Side-chain edits to a minibinder against a GYD domain protein

The target is a GYD domain superfamily protein from unclassified Euryarchaeota, or possibly one domain of that protein.

Target sequence: MPQYIRLVTLTDSAVRNVRKLGDMLAQARKVWEAHGCRIVQAWSTLGPYDLVAVIEGPDDATVMKAAALNAQDGNFRAVTLPAVGLNEFIASLK

Starting binder sequence: SSEEEVAYYAGLNREEVEELVEELKEEMIKNGVDPKEAEEVAEALEELVEKNPEYAYTVAQAVEKLKAGDEEGAMRYLRFLALQIAAQ

The predicted pose of the binder on its target:
Amino acid sequence: MPQYIRLVTLTDSAVRNVRKLGDMLAQARKVWEAHGCRIVQAWSTLGPYDLVAVIEGPDDATVMKAAALNAQDGNFRAVTLPAVGLNEFIASLK
Amino acid sequence: SSEEEVAYYAGLNREEVEELVEELKEEMIKNGVDPKEAEEVAEALEELVEKNPEYAYTVAQAVEKLKAGDEEGAMRYLRFLALQIAAQ
């Protein structure tokens, strides 16, 4: 199943509503699952992004829709990158 | 060194932690955050630090950034801390 890298920043609204953040994250996971996607792995990061995640999803359009639905409440901003393994990519250049 | 600073902040007693998070709240308000929202963040951070003393240094870093006028830098620390609160 295709994989995607999500580079996520919390908005100021999410920080100001810190007590609700856990529920917001749980809801975001449900949106992914409702669209046949899943969070393969995720990290809390310090820097220009706050969460980095690997998502599996069936195709770009489905992943884009789920990403847009998760952005609607104004608590997350994200960049979503279709991804392939570096070694697999390099091997394909023969 | 930052290792000495982390150890210093991890050793703060309850009153010192309360003073640190109150300082954060005051700086957030000075930077335009609604006082009720700043209070909620400060209370959640006090709870986080009481259970996880190592995060006191990160709170202190956010305070230092706010005092220096580096709002973007402070928000990076605050967003990271918010996720640690949510992970509890």

All structures and changes in binding described here are computed predictions, not measurements.

Trial 1 applies Gln84Asn to the starting binder, which serves as the parent sequence until a variant improves on it. Gln84, in the binder's fifth helix, hydrogen-bonds to target Ser44. The edit is predicted to be severely damaging. Asn84 only grazes that serine, and binder Arg76 loses contact with target Pro48. Both side chains end in an amide, so the likely problem is reach: asparagine is shorter by a methylene group.

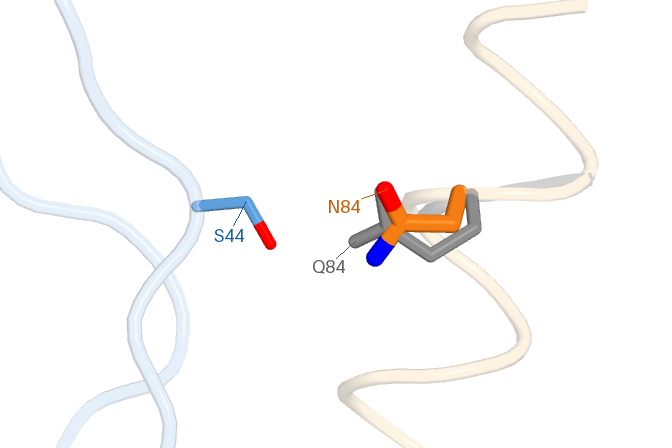
Gln84Asn beside target Ser44, with the old side chain in gray, the new one in orange and the target in blue. Each close-up shows one of several predicted models, with close polar atoms joined by dashes; the text follows the consensus of the predictions, so the two can differ.

Trial 2 is Glu47Tyr/Arg76Leu. In the binder's third helix, Glu47 forms a salt bridge with target Arg19, while in its fifth, Arg76 lies against the target loop at Gly47 and Pro48. The modelled interaction gets weaker. Tyr47 finds no lasting partner, and Leu76 sits against target Leu46 and Gly47. The lost charge pair is a plausible cause, although the effects of the two edits cannot be separated.

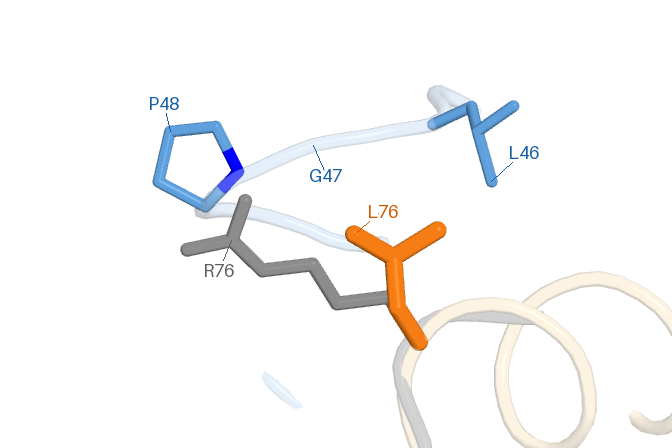
Arg76Leu with target Leu46, Gly47 and Pro48.

Trial 3 alters the fifth helix with Met75Lys/Arg76Asn/Leu83His. Binder Met75 touches target Asp12 and Val15, binder Arg76 meets target Gly47 and Pro48, and binder Leu83 nestles among target Leu10, Asp50 and Leu51. The combination is predicted to be highly damaging, and no reliable bound arrangement emerges. Putting polar side chains against largely hydrophobic surface probably contributes, but no single edit can be blamed.

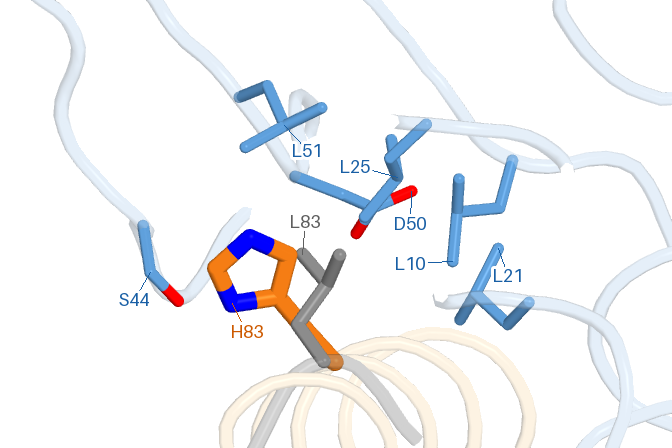
Leu83His, overlaid on the parent's pose, among target Leu10, Leu21, Asp50 and Leu51.

Trial 4 makes Asn31Leu/Glu46Ile/Leu83Arg. Binder Asn31 and Glu46, in the second and third helices, have no persistent target contacts, whereas Leu83 rests on the target's Leu10, Asp50 and Leu51. The modelled interaction gets much weaker, leaving the binder's placement uncertain. Arg83 is the likeliest cause, since it brings a long, charged side chain to a leucine-rich patch, though the other edits could affect the binder's fold.

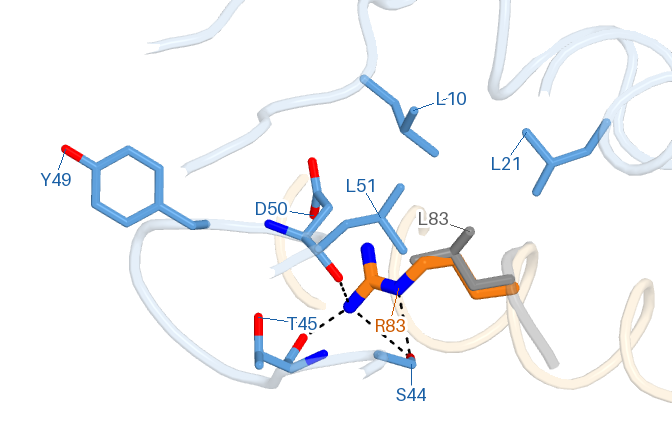
Leu83Arg with target residues including Leu10, Leu21, Asp50 and Leu51.

Trial 5 combines Glu37Arg/Arg79Ile/Phe80Val. Glu37, in the binder's third helix, forms a salt bridge with target Arg16. In the fifth helix, Arg79 pairs with target Asp50 and touches target Thr9, Leu10 and Val15, while Phe80 leans on target Leu46. These edits are predicted to be very damaging, and the complex cannot be modelled with confidence. Removing the salt bridges, facing an arginine with like charge and shrinking an aromatic side chain could each play a part.

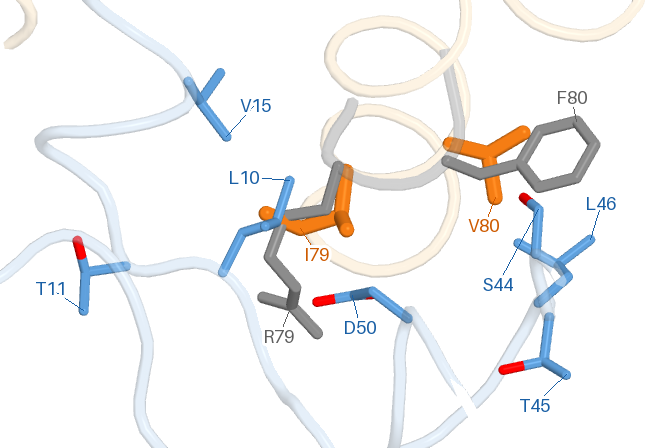
Arg79Ile/Phe80Val, overlaid on the parent's pose, near target Leu10, Val15, Leu46 and Asp50.

Trial 6 is Glu40Asp, at a third-helix position that only brushes target Val18 and Arg19. It is predicted to be tolerated, and the parent sequence stays as it is. Asp40 makes the same faint contacts, suggesting that the length of this acidic side chain matters little in this setting.

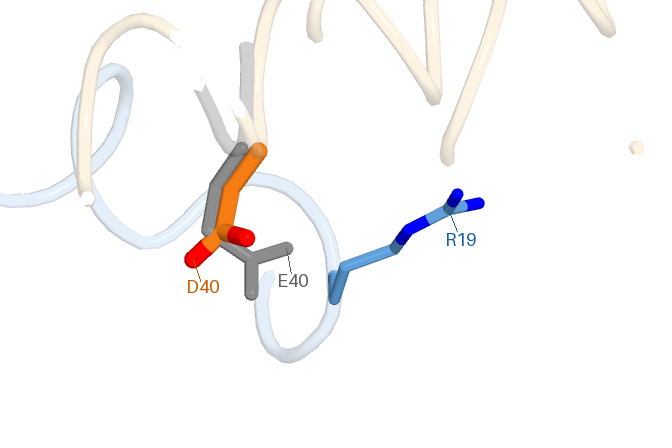
Glu40Asp beside target Arg19.

Trial 7 changes the third helix through Glu40Gln/Glu43Gln/Ala44Asp. Binder Ala44 lies against target Arg19, which both glutamates touch lightly; Glu40 also skims target Val18. The modelled interaction gets weaker. Asp44 forms a salt bridge with the arginine, but binder Glu47 loses its own, and binder Met75 leaves target Val15. Binder Phe80 and Leu83 gain contacts with target Ser44 and Leu21, respectively. The new charge pair may merely replace the old one while unsettling nearby packing.

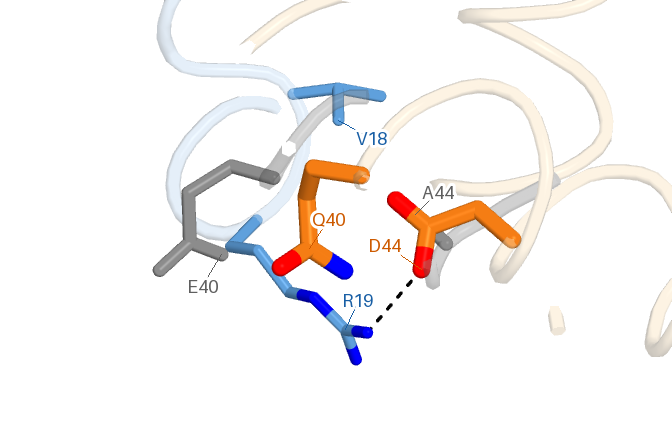
Glu40Gln/Ala44Asp with target Val18 and Arg19.

Trial 8 makes Ala44Thr/Arg79Gln. Binder Ala44 abuts target Arg19, and binder Arg79 runs along target Thr9, Leu10 and Val15 while pairing with target Asp50. The edits are predicted to be strongly damaging, with no dependable binding geometry. Neutral glutamine cannot keep the salt bridge, a reasonable explanation given that trial 5 also removes Arg79, although the bulkier Thr44 may share responsibility.

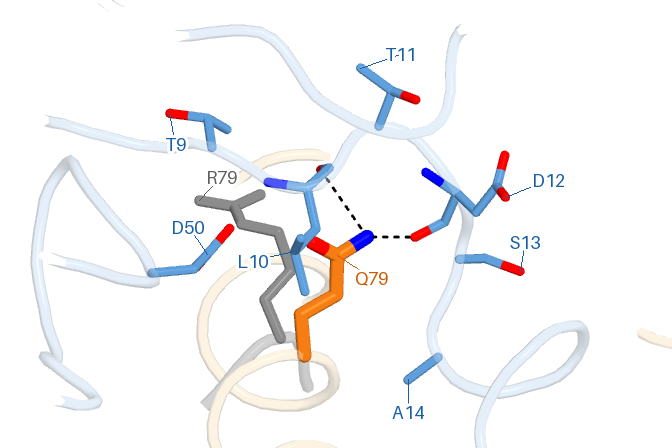
Arg79Gln with target residues including Thr9, Leu10 and Asp50.

Trial 9 introduces Val33Phe in a binder loop, where the valine scarcely reaches target Arg16. The modelled interaction gets stronger, and this variant becomes the parent sequence. Phe33 settles against target Val15. Binder Val41, Leu78 and Phe80 gain contacts with target Val18, Val15 and Ser44, respectively, while binder Arg76 and Arg79 let go of target Pro48 and Thr9. The larger ring appears to reach hydrophobic surface that valine cannot, adjusting the fit elsewhere.

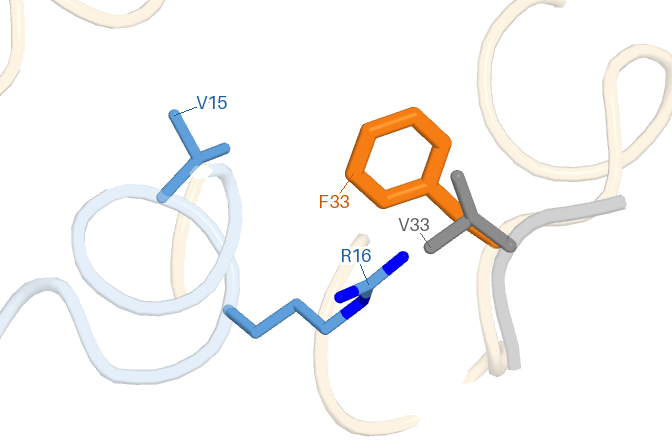
Val33Phe beside target Val15 and Arg16.

Trial 10 is Glu40Asp/Leu83Ile. In the current parent, binder Glu40 forms a salt bridge with target Arg19, and binder Leu83 contacts target Leu10, Leu21, Asp50 and Leu51. The pair is predicted to be advantageous, and both edits are carried forward. Asp40 rests against the arginine without a salt bridge, and Ile83 keeps the leucine's partners except target Leu21. These contacts do not explain the gain. The neutral result of trial 6 hints at Ile83, but comes from a different parent.

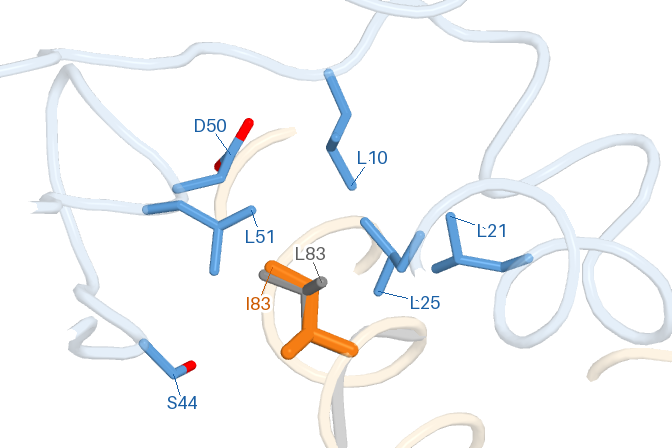
Leu83Ile among target Leu10, Leu21, Asp50 and Leu51.

Trial 11 makes Asp34Glu/Glu71Tyr/Leu78Ile. The binder's loop residue Asp34 grazes target Arg16; in its fifth helix, Glu71 has no stable partner and Leu78 touches target Val15. The modelled interaction gets stronger, and all three edits enter the parent sequence. Tyr71 hydrogen-bonds to target Asp12, while Glu34 and Ile78 make only marginal contact. The backbone of binder Gly32 gains a hydrogen bond to target Arg16 and binder Arg79 regains target Thr9, though binder Met75 and Ile83 lose target Asp12 and Asp50, respectively. The new hydrogen bonds may account for the improvement, but no edit is tested alone.

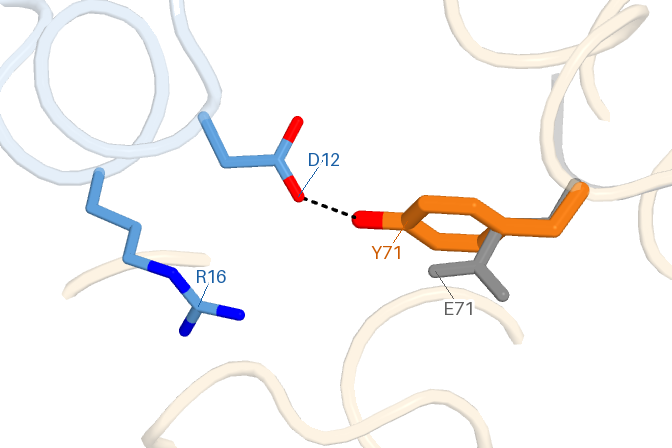
Glu71Tyr with target Asp12 and Arg16.

Trial 12 combines Gly32Tyr/Lys36Gln/Ala86Met. On the binder, Gly32 bonds through its backbone to target Arg16, Lys36 in the third helix has no regular contact, and Ala86 in the fifth sits against target Leu21. The result is predicted to be severely damaging, and the binder has no well-defined position. Possibly the loop needs the backbone freedom of glycine, or methionine overfills the space that alanine occupies.

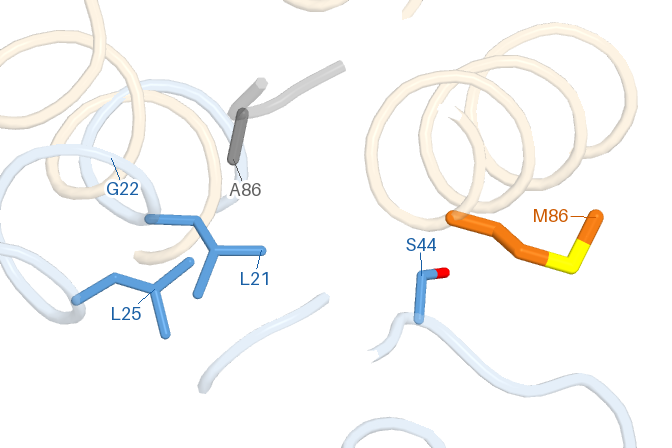
Ala86Met, overlaid on the parent's pose, near target Leu21, Gly22, Leu25 and Ser44.

Trial 13 is Asp40Leu/Glu43Ile/Ile83Val. Binder Asp40 touches target Arg19, with which binder Glu43 now forms a salt bridge, and Ile83 contacts the target's Leu10 and Leu51. The modelled interaction gets weaker. Leu40 still meets the arginine, but Ile43 does not, and Val83 retains only target Leu51. The lost charge pair and reduced hydrophobic packing probably outweigh a contact gained between binder Arg79 and target Val15.

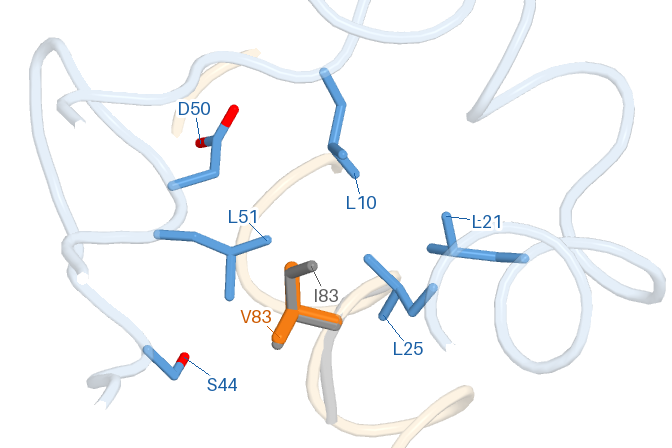
Ile83Val among target Leu10, Leu21, Asp50 and Leu51.

Trial 14 applies Ile85Val to a fifth-helix residue that lies on target Val18. The edit is predicted to be tolerated, but is not carried forward. Val85 has no consistent target contact, which suggests that the isoleucine's packing contributes little.

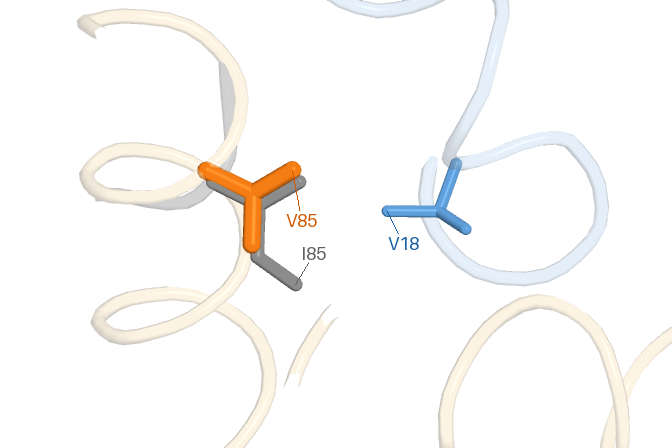
Ile85Val beside target Val18.

Trial 15 makes Tyr77Phe, also in the fifth helix, where the tyrosine rests against target Leu46. The modelled interaction is essentially unchanged, and the parent sequence is retained. Phe77 preserves the contact, so the ring seems sufficient without its hydroxyl group.

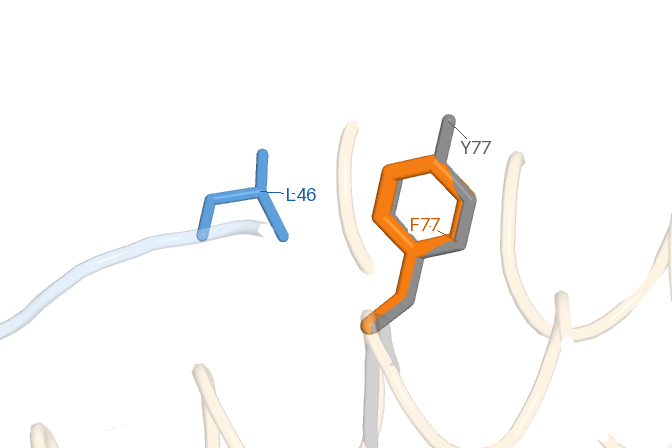
Tyr77Phe beside target Leu46.

Trial 16 introduces Asp40Thr/Glu43Ile/Ala82Lys. Binder Asp40 and Glu43 engage target Arg19 by packing and by a salt bridge, respectively, while Ala82 in the fifth helix lightly touches target Leu10, Val18 and Leu21. The modelled interaction gets far weaker, and no trustworthy complex results. Lysine may be too large and too polar for that hydrophobic recess, compounding the removal of acidic partners for the arginine.

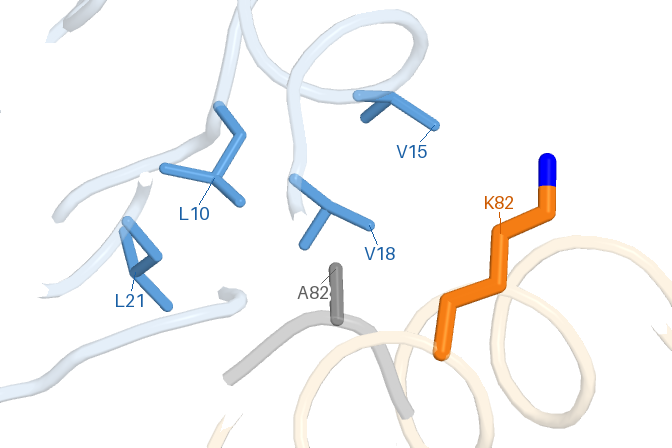
Ala82Lys with target Leu10, Val15, Val18 and Leu21.

Trial 17 is Arg76Thr/Ala82Ser. Binder Arg76 lies on target Gly47 and Pro48, and binder Ala82 just reaches target Leu10, Val18 and Leu21. The pair is predicted to be tolerated, and neither edit is adopted. Thr76 keeps only target Gly47, while Ser82 retains the alanine's light contacts and also skims target Val15. Contact with the proline thus appears dispensable, and serine seems small enough for the recess.

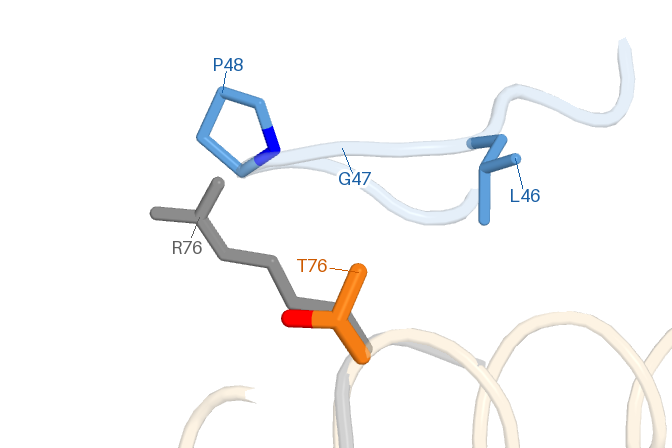
Arg76Thr with target Leu46, Gly47 and Pro48.

The best design overall comes from trial 11 and carries Val33Phe/Asp34Glu/Glu40Asp/Glu71Tyr/Leu78Ile/Leu83Ile. Its interface is modelled with confidence, and its predicted binding is much better than that of the starting design.

Final binder sequence: SSEEEVAYYAGLNREEVEELVEELKEEMIKNGFEPKEAEDVAEALEELVEKNPEYAYTVAQAVEKLKAGDYEGAMRYIRFLAIQIAAQ

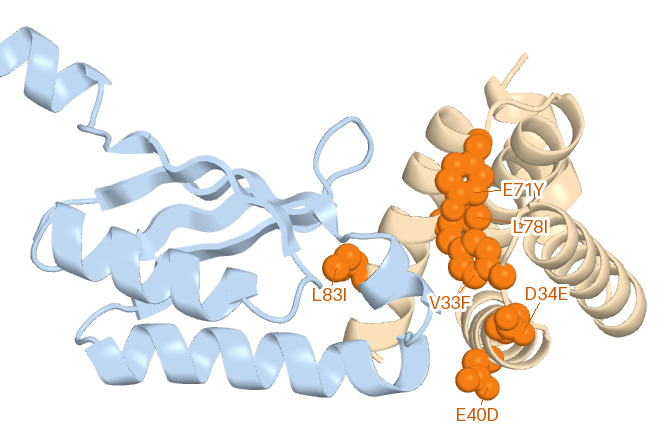
The whole final complex, with the target in pale blue, the binder in pale orange and side chains that differ from the start as orange spheres.

Against this target, the predictions favor a fifth helix that combines close hydrophobic packing with well-placed polar groups. On the binder, that means isoleucine or leucine at position 83 against target Leu10 and Leu51, aromatic rings at 77 and 80 against target Leu46, and small residues at 82 and 86 near target Leu21. Binder Arg79 supplies the positive charge for target Asp50, and binder Gln84 the reach to bond with target Ser44. Along the target helix, the predictions favor binder Phe33 on target Val15 and acidic residues, such as binder Glu37 and Glu43, opposite target Arg16 and Arg19. Hydrogen bonds from binder Tyr71 and the Gly32 backbone may add to this.

The predictions disfavor shortening binder Gln84, replacing Arg79, putting histidine, arginine or the smaller valine at 83, adding bulk at 32, 82 or 86, and removing the salt-bridge partners of the target's arginines. Of these cautions, only the one for Gln84 rests on a single edit; the others are inferred from combinations.